# Side-chain substitutions in a minibinder against a Phenylobacterium ATP-binding protein

The target was an ATP-binding protein from Phenylobacterium sp.

Target sequence: MGGGRSRRHKPCDQQSCCDRPDHRLPPTSDRPPVIAKPRAESDTQPATTVRLAVGPGTVTRALSAARTFAGTAGLGADASDRLAVIVEEWVANIVEHGRPAPDSLVTLRLERAGQGVRLAFSDAGVAFDLREAADTGPNLERGGGAGLALIAAWSEVEDYRRVRGRNRLTLRLRS

Starting binder sequence: EEEEEEEEEELEKLITRIVRLIRMIRRIKAFLKANKDNNDEDNKEEREIAMRLIPFLREQLKRLRKKIRKIRQ

Nothing was measured in a lab: every structure and outcome here is a computed prediction.

## 1. L64W

Taken on its own, L64W was predicted to favor binding. On the binder's second helix, leucine had made no lasting contact, whereas tryptophan just reached the target's loop residue G143. Binder Q60 also gained packing against target L140, so the larger ring may have helped settle the helix against this loop. The variant became the baseline, the design on which further substitutions were made.

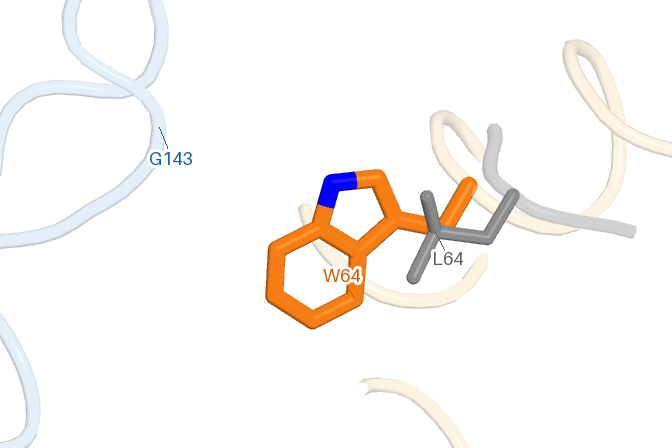
L64W near target G143, with the old side chain in gray, the new one in orange and the target in blue. Each close-up shows one of several predicted models, with close polar atoms joined by dashes; a bond that most other predictions lack is treated as absent in the text.

## 2. V19R/M24L

The predicted outcome of V19R/M24L was a large gain in binding. On the first helix, M24 had rested against target E89, G147 and L150, while L24 met V85 and L150. Binder R20 added contact with target A92, and binder E46 left target R174.

Position 19 made no steady contact with either side chain. A better hydrophobic fit by the less flexible leucine was therefore plausible, although neither substitution was tested alone. Both were carried forward.

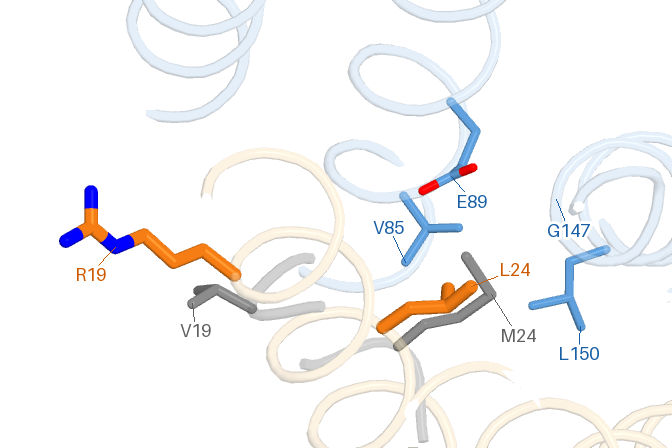
V19R/M24L, shown with target V85, E89, G147 and L150.

## 3. F56L/E59K

The F56L/E59K variant was expected to show far weaker binding than the baseline. On the second helix, F56 had covered target P138, N139, L140 and A146, and E59 had leaned on L140. The variant could not be placed reliably, leaving its contacts unknown. Removing a broad aromatic face from the loop may have been costly, as may the charge reversal. Neither was kept.

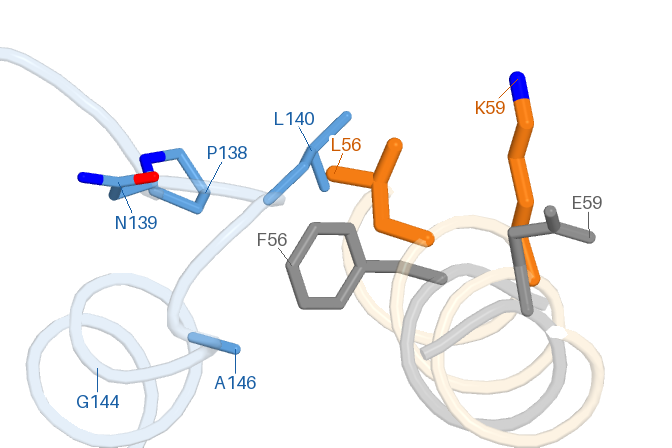
F56L/E59K beside target P138, N139, L140 and A146.

## 4. F31V/F56W

The F31V/F56W variant was predicted to bind much less tightly than the baseline, and was dropped. It replaced two interface rings: F31 on the first helix, against target R82 and W154, and F56, against the loop around target L140. No dependable complex emerged. Valine may have been too short, or tryptophan too bulky, but the effects could not be separated.

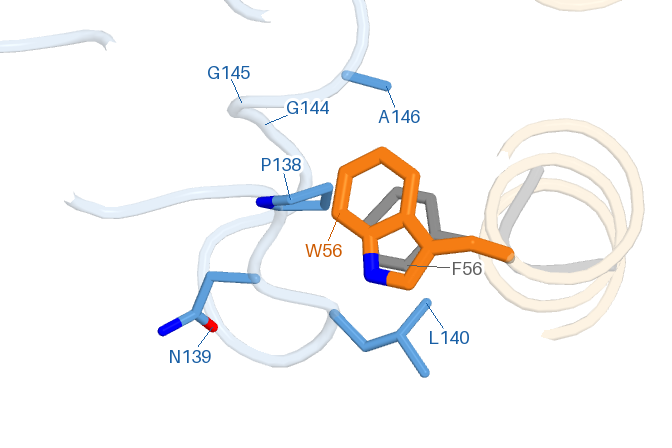
F56W laid onto the earlier design's pose, near target P138, N139, L140 and A146.

## 5. R23W/R63W

Engineered into the baseline, R23W/R63W sharply loosened predicted binding. Binder R23 had formed a salt bridge with target E88, and R63 had lain against target L140. The new binding mode was uncertain, but tryptophan cannot supply the charge for a salt bridge, and two rigid rings may have fitted poorly where flexible arginines had sat. Both arginines stayed.

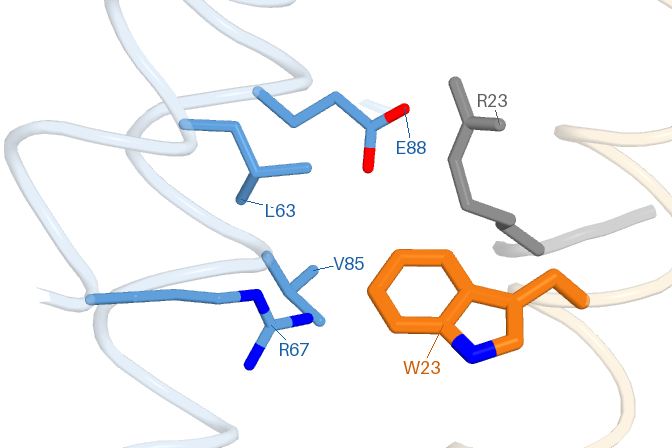
R23W among target L63, R67, V85 and E88.

## 6. L24W/R63Q

Taken together, L24W/R63Q strongly disfavored modelled binding, and the pair was discarded. Binder L24 had touched target V85 and L150, and R63 had touched target L140; their replacements gave no trustworthy arrangement. Tryptophan probably crowded a space that accepted leucine or methionine, though shortening and neutralizing residue 63 could also have mattered.

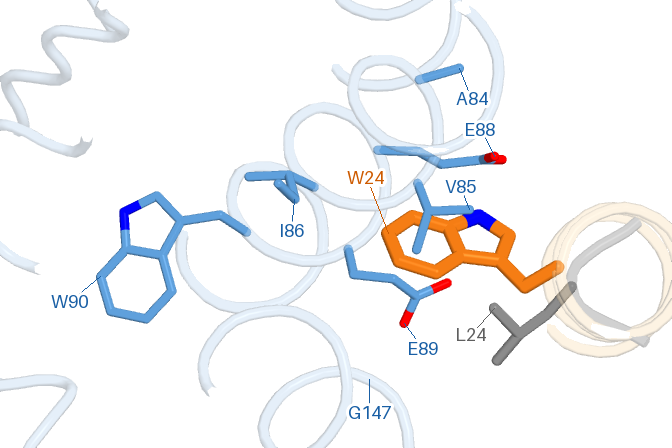
L24W superimposed on the earlier design's pose, with target V85, E88, E89 and G147.

## 7. L24V/A30L

The computed outcome of L24V/A30L was a large loss of binding. On the first helix, L24 had reached target V85 and L150, while A30 had only grazed target D81. The new contacts could not be established. Valine is shorter and less suited to helices than leucine, and L30 may have pushed nonpolar bulk toward the aspartate. The baseline was retained.

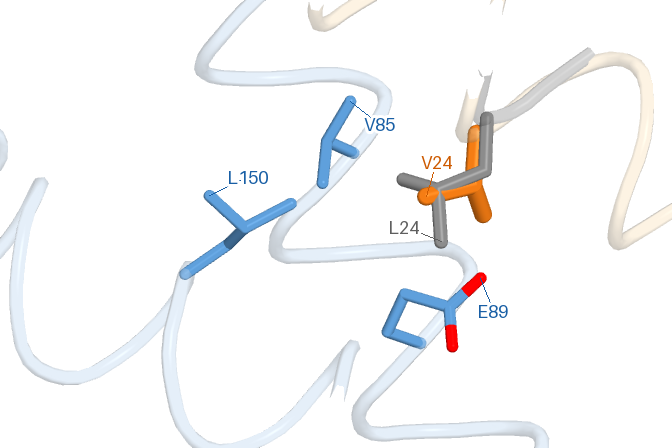
L24V overlaid on the earlier design's pose, near target V85, E89 and L150.

## 8. F31Y/N35H

The F31Y/N35H variant was expected to show weaker binding than the baseline, and was not adopted. Y31 preserved the packing against target R82 and W154, and H35 kept the hydrogen bond to target D78 while adding packing there. Elsewhere, binder Q60 gained a hydrogen bond to the backbone of target L140, but binder R20 lost its salt bridge to target E89. The local contacts did not explain the decline; the lost charge pair might have contributed.

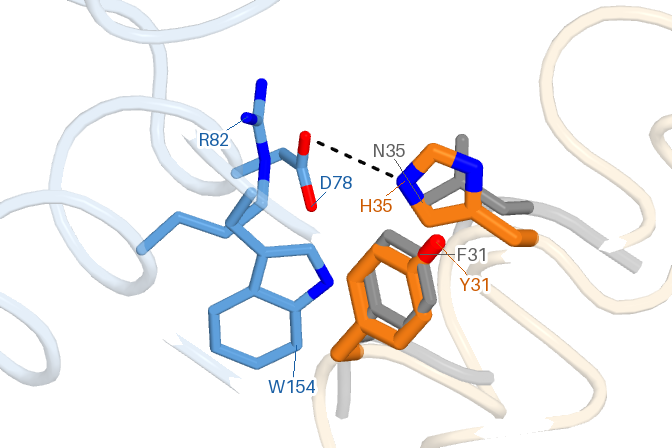
F31Y/N35H with target D78, R82 and W154.

## 9. N35H/Q60N

The N35H/Q60N variant was predicted to bind far less tightly than the baseline. Binder N35 had hydrogen-bonded to target D78, and Q60, on the second helix, had nestled against target L140 and G143. With no reliable complex to inspect, one possible explanation was that asparagine, a methylene shorter than glutamine, no longer reached the loop. The pair was set aside.

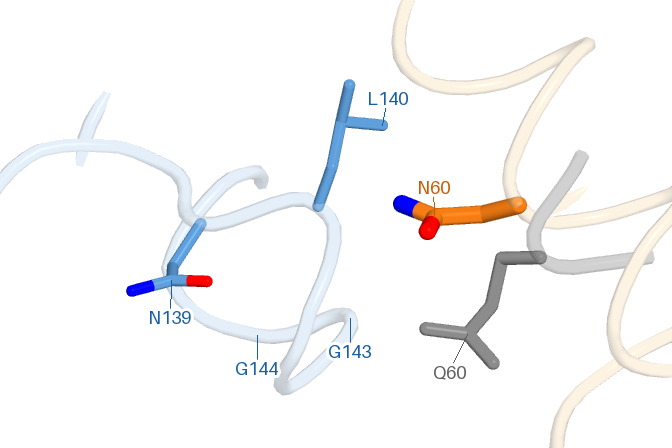
Q60N beside target N139, L140, G143 and G144.

## 10. Q60N

Introduced alone into the baseline, Q60N greatly loosened predicted binding. Again the binder had no well-defined placement, so this substitution was sufficient to cause a loss like the preceding one. Because both side chains end in an amide, glutamine's advantage probably lay in its reach toward target L140 and G143, or in its greater preference for helices. Q60 stayed.

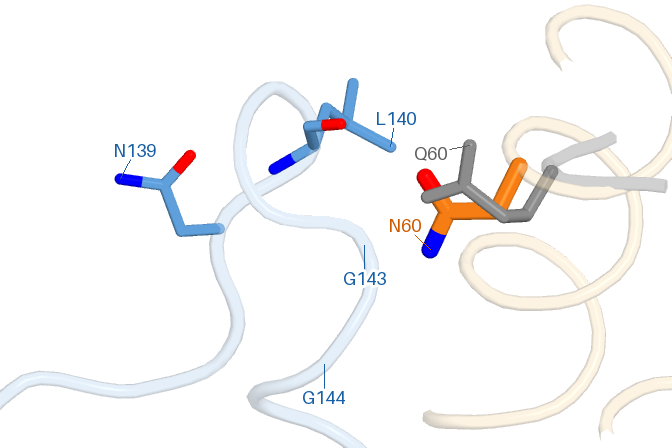
The single substitution Q60N, with target N139, L140, G143 and G144.

## 11. F31I/A50M

As a pair, F31I/A50M was predicted to favor binding. I31 held on to target R82 and W154 and added D81. On the second helix, A50 had only brushed target L150, whereas the longer M50 packed against W154. Binder R23 gained packing on target E88, R27 met target A84, and E46 formed a salt bridge with target R82, although L24 lost target L150.

The two nonpolar side chains may have fitted jointly around W154, but neither could be credited alone. Both entered the baseline.

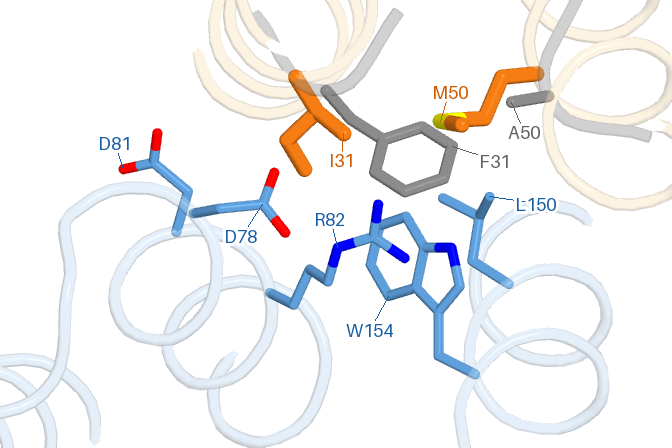
F31I/A50M among target D81, R82, L150 and W154.

## 12. R23Q/Q60N

The modelled outcome of R23Q/Q60N was a steep loss of binding, and the baseline stood. Glutamine removed the charge with which binder R23 had paired with target E88, while asparagine shortened the side chain facing target L140 and G143. No convincing complex resulted. Since Q60N had already been damaging alone, this variant said little about R23Q.

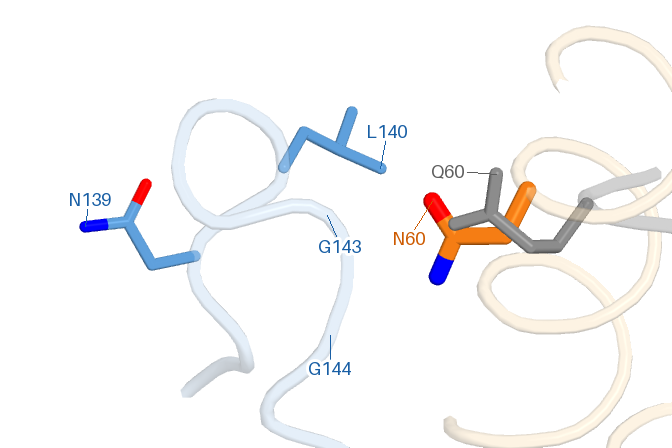
Q60N from the R23Q/Q60N variant, near target N139, L140, G143 and G144.

## 13. K44I/E46H

The K44I/E46H variant was expected to show binding on par with the baseline. On the second helix, position 44 had no persistent target contact before or after. H46 gave up the glutamate's salt bridge to target R82, but kept touching W154, packed against A153 and hydrogen-bonded to its backbone. These exchanges may have roughly cancelled. The pair was not carried forward.

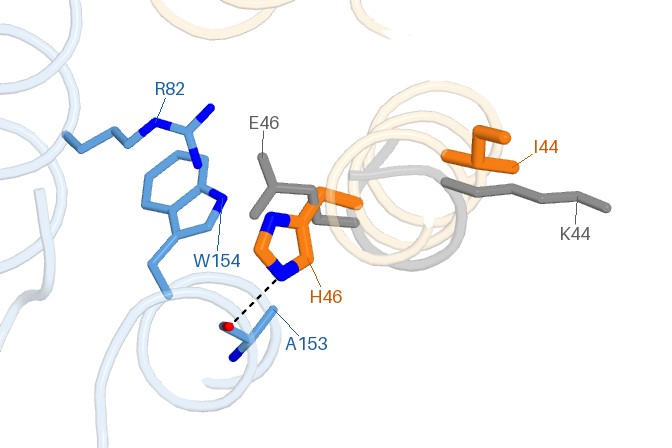
K44I/E46H, shown with target R82, A153 and W154.

## 14. M50I/F56L

The M50I/F56L variant was predicted to bind much less tightly than the baseline, and was dropped. M50 had packed against target W154, but I50 only skimmed it and L150. L56 retained none of phenylalanine's contacts with target P138, N139, L140 and A146.

Binder R27 shifted from target D81 and A84 to L63 and E88, binder I28 lost target L150, and binder E46 gained a hydrogen bond to target W154. Both replacements seemed to lack the reach needed to maintain the packing.

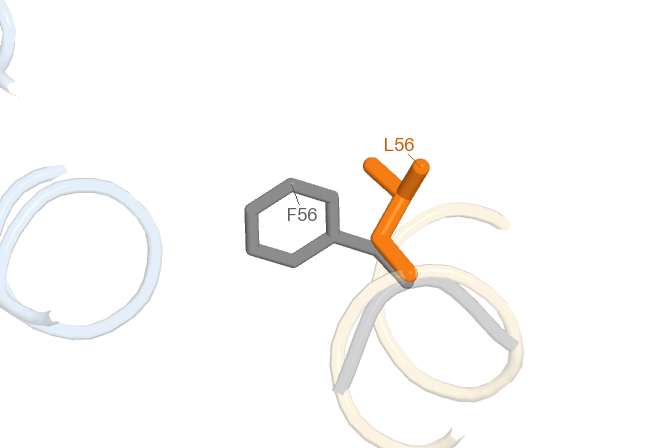
F56L with the old binder laid onto the new pose, where no target residue was close enough to draw.

## 15. E10R/E46H

Built into the baseline, E10R/E46H loosened computed binding and was not kept. H46 again traded the salt bridge with target R82 for contacts with A153, while position 10, on the first helix, engaged the target in neither form. The neutral result of K44I/E46H cast suspicion on E10R, perhaps through altered charge along the helix, but the contacts offered no explanation.

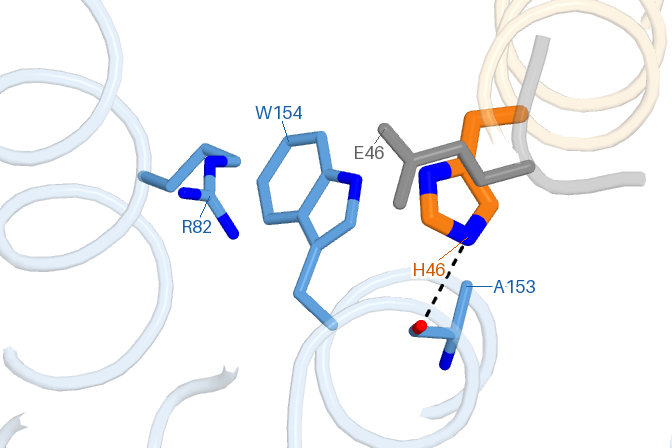
E46H beside target R82, A153 and W154.

## 16. R27I/L53N

In combination, R27I/L53N was predicted to disfavor binding. On the first helix, I27 still touched target D81 and V85 but lost arginine's salt bridge to D81 and its contact with A84. On the second, polar N53 kept target A146 but lost L150. Among other shifts, binder R23 came near the like-charged target R67, and L24 regained target L150. Losing a charge pair and hydrophobic cover probably outweighed the gains, and neither substitution was retained.

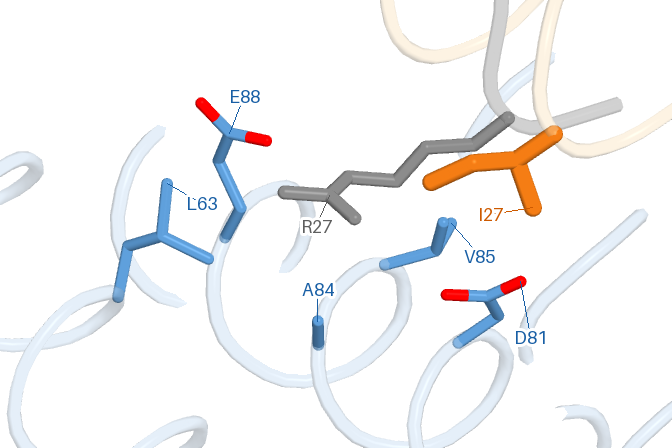
R27I among target L63, D81, A84, V85 and E88.

## 17. L24D/N35D

The predicted outcome of L24D/N35D was a severe loss of binding. Binder L24 had sat against target V85, and N35 had hydrogen-bonded to target D78. Although the new geometry was unresolved, both changes looked chemically unfavorable: D24 put a charge at a nonpolar contact near target E89, and D35 replaced a hydrogen-bond donor with an acid likely to repel D78. Both were discarded.

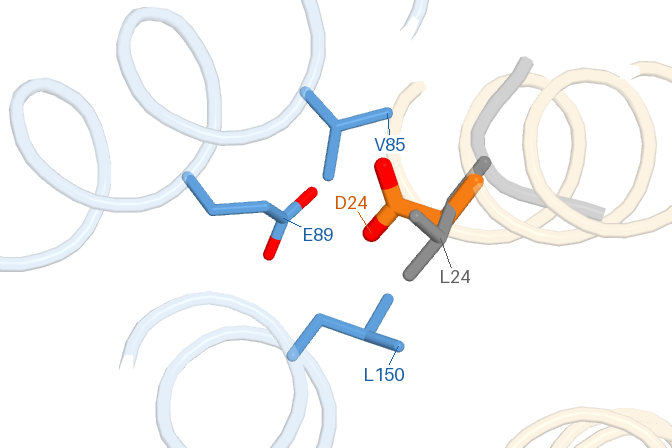
L24D placed onto the earlier design's pose, with target V85, E89 and L150.

## 18. R20H/I28L

The R20H/I28L variant was expected to show weaker binding than the baseline. On the first helix, R20 had formed salt bridges with target E89 and E96 and touched E88 and A92. The shorter, mostly neutral H20 instead packed and hydrogen-bonded with E88 and E89. L28 kept target L150 and added W154, making the missing salt bridges the likelier cause. The baseline was unchanged.

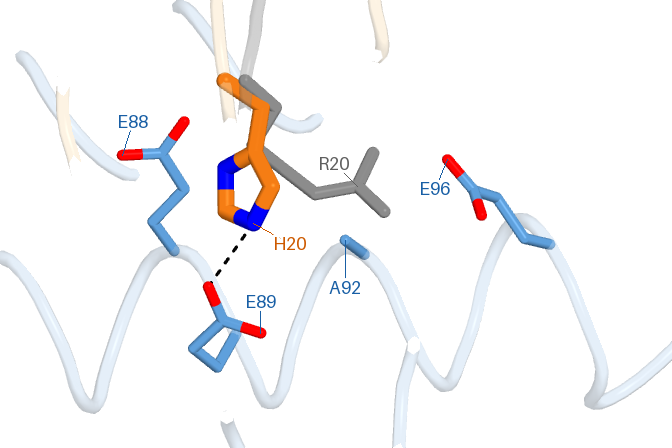
R20H facing target E88, E89, A92 and E96.

## The resulting design and what the predictions favored

The best design was variant 11, which carried V19R/M24L/F31I/A50M/L64W. Its interface was modelled with confidence, and its predicted binding was far better than that of the starting design.

Final binder sequence: EEEEEEEEEELEKLITRIRRLIRLIRRIKAILKANKDNNDEDNKEEREIMMRLIPFLREQLKRWRKKIRKIRQ

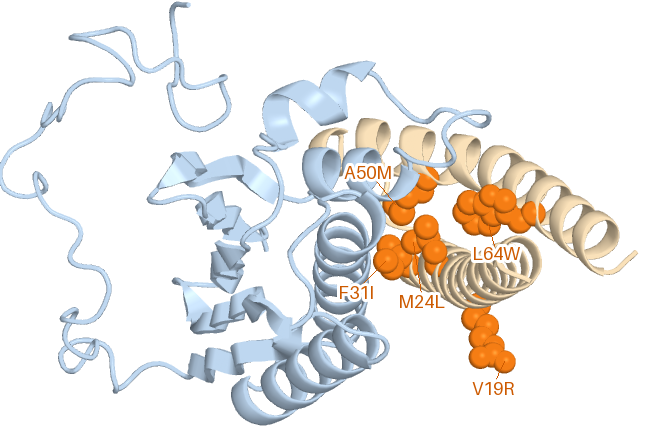
The whole final complex, with the target in pale blue, the binder in pale orange and side chains that differ from the start as orange spheres.

Along the binder's first helix, the predictions favored long, positive side chains facing the target's acids: R17 with E96, R20 with E89 and E96, R23 with E88, and R27 with D81. Binder N35 supplied a neutral hydrogen-bond partner for target D78.

The target's nonpolar helical surface favored aliphatic side chains of suitable length, with binder L24 against V85, I28 and L53 against L150, and I31 and M50 together against W154. The target's stretch from P138 to A146 favored phenylalanine at binder position 56, glutamine at 60 and tryptophan at 64, supported by L57, E59 and R63.

The predictions argued against shortening binder Q60, replacing F56 with leucine or tryptophan, removing the interface arginines, making position 53 polar, or placing a bulky, short or acidic residue at 24. Only L64W and Q60N were tested singly, so the other preferences remained inferences from paired substitutions and modelled contacts.